# Side-chain swaps in a minibinder against a MarR family regulator

The target was a MarR family DNA-binding transcriptional regulator from Actinomycetes.

Target sequence: MTSEDPGYDSDEVDALVASWSRERPDVDVSSLEIWSRVWRLSQILSGVRAGAYQEHDLAVWEFDVLSALRKLGLPYRASVGQLMRDNHVTSGTMTNRVDRLAERQFVRRRPDPHDRRSVLVELTAAGRERVDGALSSLARAEARMLAGIDEADRRVLQDRLRALLASQDGDE

Starting binder: SEEEEEKYERERVQILDKFRKQIEIFRQLSSDEEKYQKLKELLKRAENAKTPKEFYDIDNEFSDYVKIHAFFLYHLYIEL

All structures and effects of sequence changes were inferred from computer predictions, not measured.

## Step 1: D57S, N60Y, F71A, F72N

According to the model, swapping in D57S, N60Y, F71A and F72N sharply decreased binding. Binder D57 had formed a salt bridge with target R100, binder N60 had hydrogen-bonded to target N96 and R97, and the two phenylalanines had rested against target W39, S42 and Q43. The variant could not be placed reliably, and no single swap could be blamed. The starting design remained the incumbent.

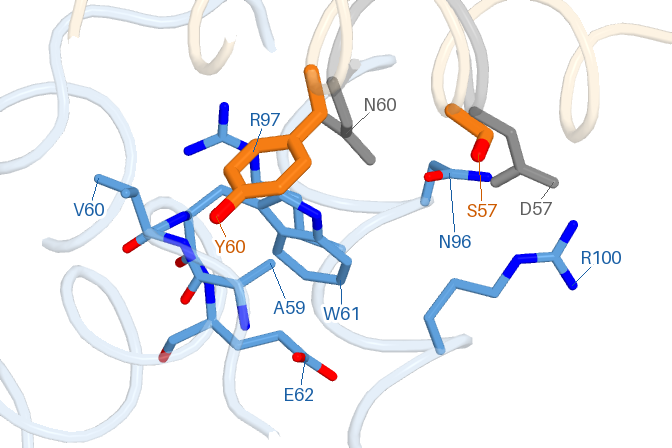
N60Y and D57S overlaid on the earlier pose, with old side chains gray, new ones orange and target residues, including W61, N96, R97 and R100, blue. In every panel, a dashed line is a polar contact in that particular model; the text follows the consensus of the predictions, so the two can differ.

## Step 2: D64G, A70R, F71W, F72W

When D64G, A70R, F71W and F72W went into the binder, predicted affinity fell steeply. Binder D64 had hydrogen-bonded to the backbone of target V60 and W61. Glycine has no side chain to do that and tends to weaken helices, though the bulkier tryptophans may also have hurt. No dependable pose emerged to settle it.

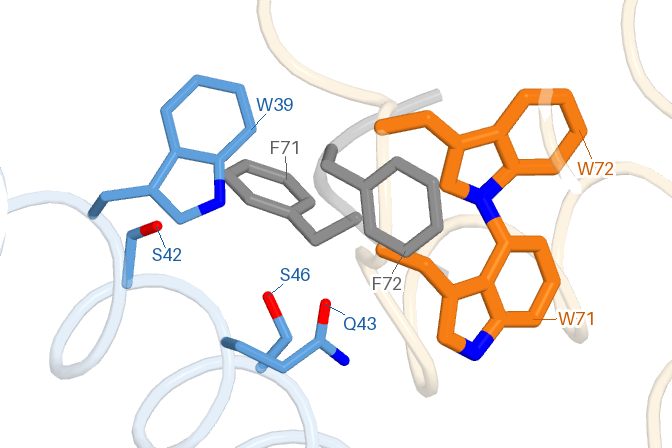
F71W and F72W overlaid on the earlier pose, beside target W39, S42, Q43 and S46.

## Step 3: E11S, Y56L, D64F, L76M

For E11S, Y56L, D64F and L76M, computed binding was much lower, and the new contacts were uncertain. Binder E11 had hydrogen-bonded to target T90 and the G92 backbone, while binder Y56 had covered target G92, T93 and N96. Shortening both while removing the binder's D64 carboxylate probably loosened several anchors at once.

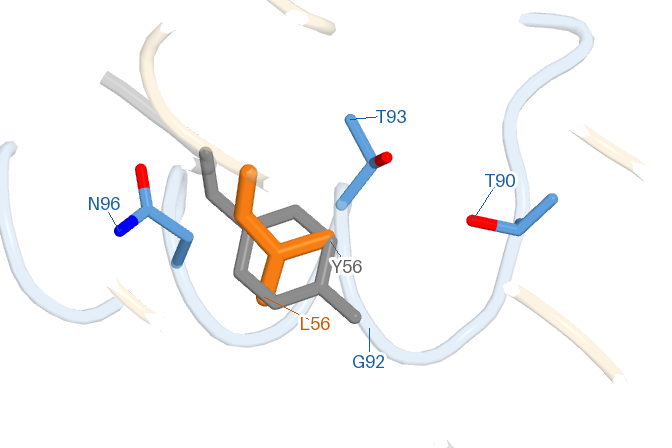
Y56L beside target T90, G92, T93 and N96.

## Step 4: K7N, F71Y, F72P, I78L

According to the model, K7N, F71Y, F72P and I78L together increased binding, and all four were carried forward.

The contacts did not readily explain it. Binder position 7 lost its hydrogen bond to target S91, Y71 and L78 had no consistent partners, and P72 only grazed target W39 and S42. Binder E11 did pick up a hydrogen bond to target S91, which may have compensated, but the credit belonged to the group.

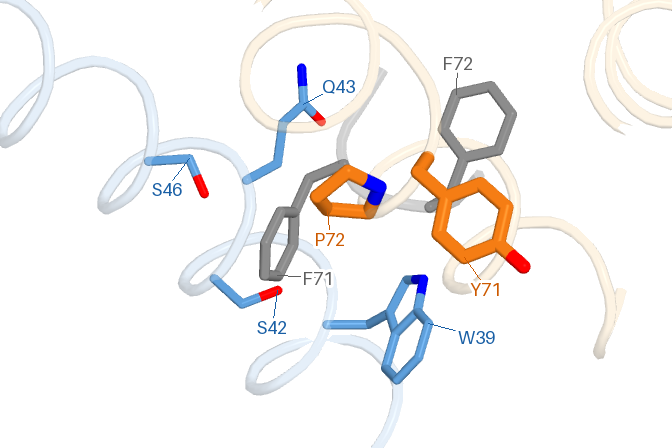
F71Y and F72P near target W39, S42, Q43 and S46.

## Step 5: N7D, Y56V, D64G, L80F

With N7D, Y56V, D64G and L80F in the binder, predicted affinity dropped far below the new incumbent's. The model found no convincing arrangement. Valine probably could not cover the surface that binder Y56 had, and glycine again removed the D64 side chain. Binder L80's packing against target W20 and L32 may also have suffered.

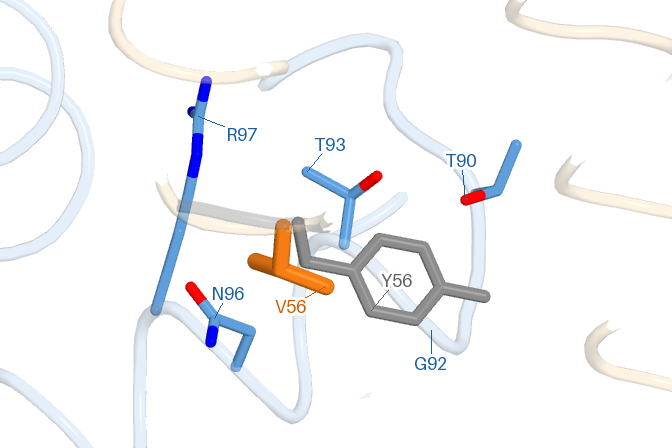
Y56V overlaid on the earlier pose, near target G92, T93 and N96.

## Step 6: E11T, Y56N, L73F, Y74R

For E11T, Y56N, L73F and Y74R, modelled binding was far weaker, with the pose unresolved. Binder L73 and Y74 had made no lasting target contact, so the likelier cause was shortening E11 and Y56, which had jointly held the patch around target G92.

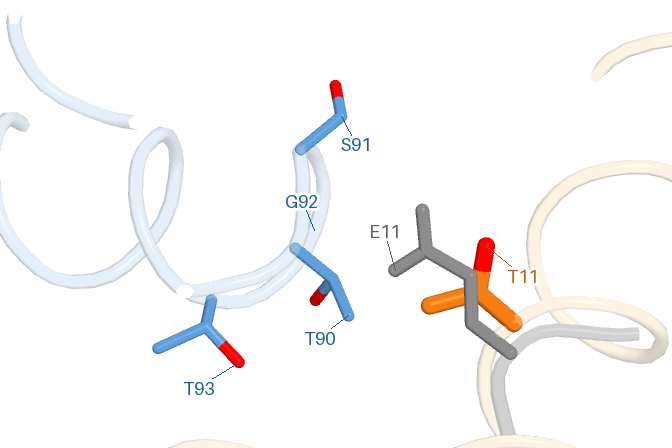
E11T beside target T90, S91, G92 and T93.

## Step 7: D64N

The model indicated that D64N alone decreased binding. The binder's aspartate had packed against target V60 and W61 and hydrogen-bonded to both backbones, whereas asparagine kept only the V60 contacts. The two side chains are similar in size, but a carboxylate offers two acceptor oxygens and an amide only one. That plausibly made aspartate the better match for neighbouring backbone NH groups.

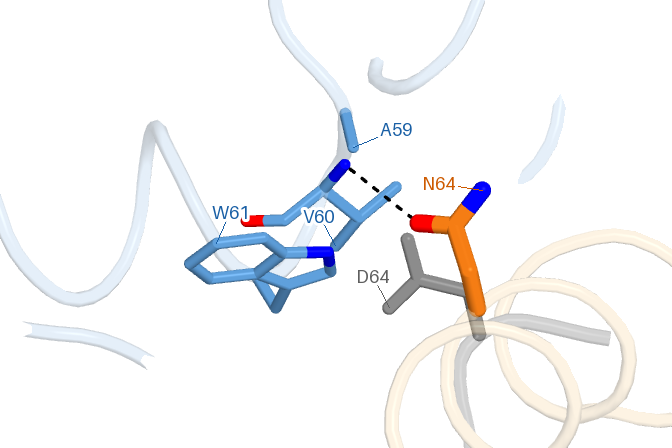
D64N beside target A59, V60 and W61.

## Step 8: D57H, N60Q, I68E, L76I

When D57H, N60Q, I68E and L76I were introduced, expected affinity plunged, and no trustworthy pose remained. The first two swaps altered the partners of target N96, R97 and R100. I68E put a charge where isoleucine had met the nonpolar target residues A50 and V60, and L76I reshaped a side chain that had touched target W39. Any of these could have contributed.

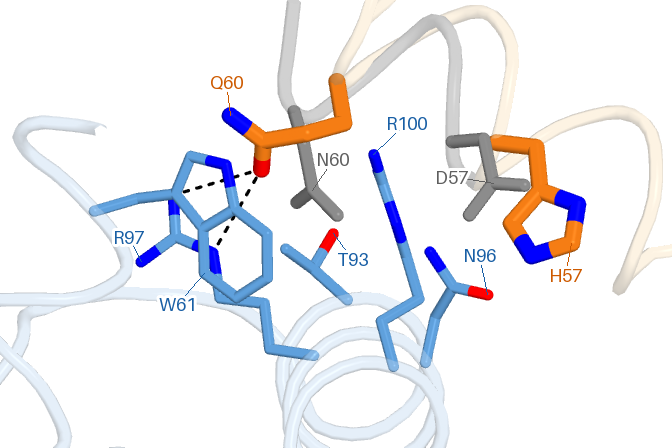
N60Q and D57H near target W61, N96, R97 and R100.

## Step 9: E11P

For E11P, predicted binding was much lower. Proline lost all of the glutamate's hydrogen bonds to target T90, S91 and G92, and may also have distorted the first helix. The binder shifted, and its D57 and N60 both lost their bonds to target N96. New contacts from binder Y74 and L78 to target N87 and H88 evidently did not cover the cost.

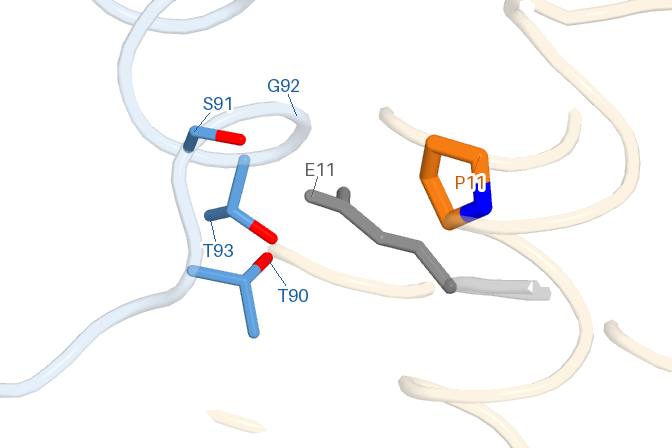
E11P beside target T90, S91, G92 and T93.

## Step 10: K53S

According to the model, K53S increased binding, and this variant became the incumbent. The lysine had held a positive charge close to target R100, itself positive. Small, neutral serine only brushed target N96 and R100, so relief of repulsion was the likely benefit. Binder L78 also gained packing against target H88.

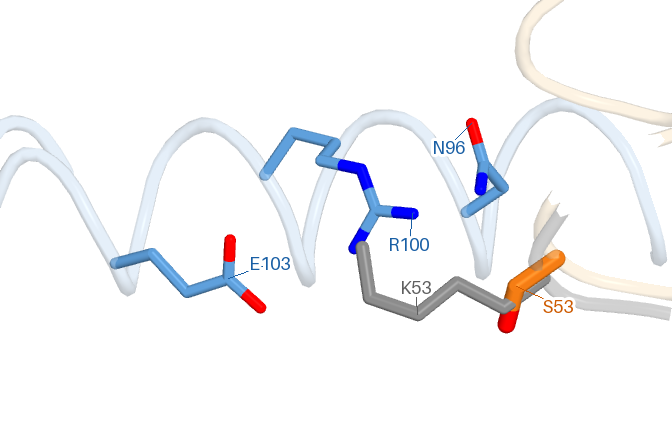
K53S near target N96, R100 and E103.

## Step 11: Q22F

When Q22F went into the binder, predicted affinity rose, and the swap was kept. Neither side chain made sustained contact with the target, although binder I68 gained a backbone hydrogen bond to target Q43. An indirect effect on how the binder's helices sat was possible, but the contacts left the cause open.

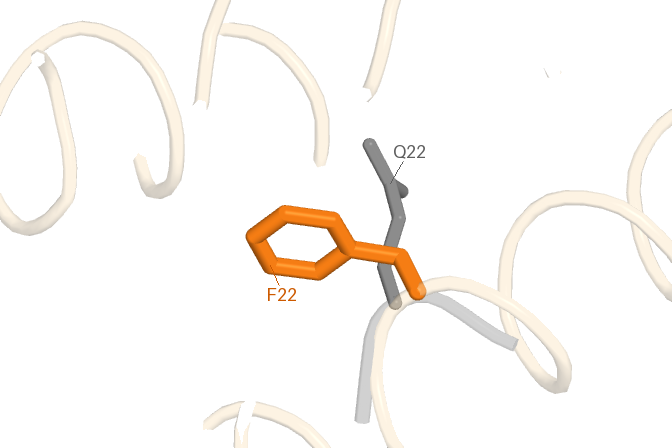
Q22F, with no target residue close enough to be drawn.

## Step 12: D57L

For D57L, computed binding was lower. Leucine still leaned against target R100, but gave up the salt bridge to it and the hydrogen bond to target N96. Nonpolar contact was apparently a poor substitute for a complementary charge here.

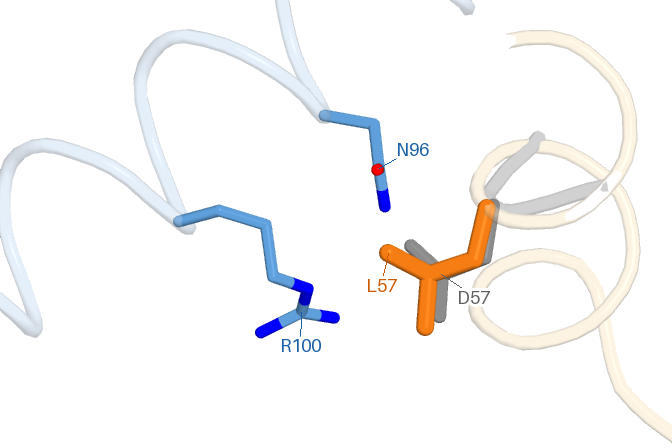
D57L beside target N96 and R100.

## Step 13: E11R, D64N, K67N, L78M

In the model, E11R, D64N, K67N and L78M greatly decreased binding and left the binder's placement uncertain. E11R reversed the charge facing target T90 and S91. K67N removed a lysine that had packed against target V60 and formed a salt bridge with the target's own D64. Binder D64N had already been unfavorable alone, but each swap's share here was unknown.

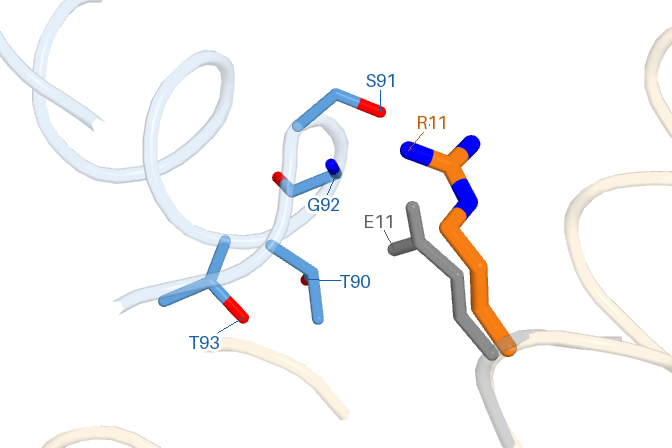
E11R overlaid on the earlier pose, beside target T90, S91, G92 and T93.

## Step 14: V13A

With V13A in the binder, predicted affinity held about steady. Neither valine nor alanine engaged the target consistently, which probably explained the tolerance. The incumbent kept its valine.

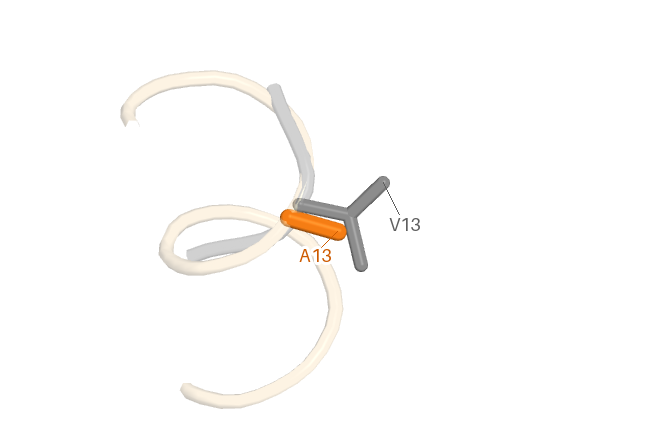
V13A, with no target residue near enough to show.

## Step 15: N60Q

For N60Q, modelled binding was far lower. Glutamine still sat against target W61 and R97, but lost the hydrogen bonds to target N96 and R97. Both side chains end in an amide, so the extra methylene probably pushed that group out of position.

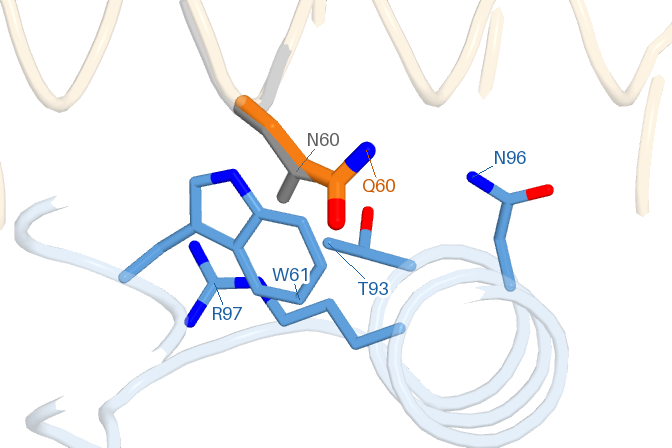
N60Q beside target W61, T93, N96 and R97.

## The best design and what the target wants

The best design came from step 11 and carried K7N, Q22F, K53S, F71Y, F72P and I78L. Its predicted binding was far better than the starting design's, with a confidently modelled interface.

Final binder: SEEEEENYERERVQILDKFRKFIEIFRQLSSDEEKYQKLKELLKRAENAKTPSEFYDIDNEFSDYVKIHAYPLYHLYLEL

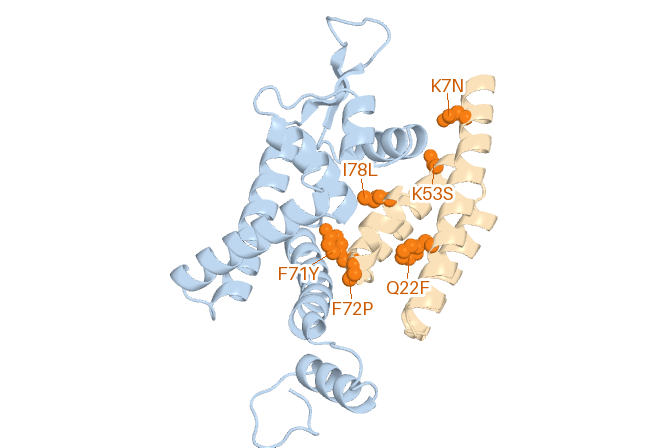
The whole final complex, with the target pale blue, the binder pale orange and side chains that differ from the start as orange spheres.

The predictions favored precisely placed polar groups at four binder positions, each tested by a single swap. These were glutamate at 11 for target T90, S91 and G92; aspartate at 57 for target N96 and R100; asparagine at 60 for target N96 and R97; and aspartate at 64 for the backbone of target V60 and W61.

Other binder residues supported the interface but were never tested alone. Aromatic Y56 lay over target G92, T93 and N96, D59 hydrogen-bonded to target T93, positive K67 paired with target D64, and nonpolar I68 met target A50 and V60. In the final model, binder Y71 also packed against target S42 and S46, P72 against target W39, and L78 against target H88.

The predictions also preferred small, neutral serine at binder position 53 and, away from the interface, phenylalanine at 22. They argued against a positive charge beside target R100, proline at binder position 11, neutral replacements for binder D57 or D64, and lengthening binder N60 by even one carbon.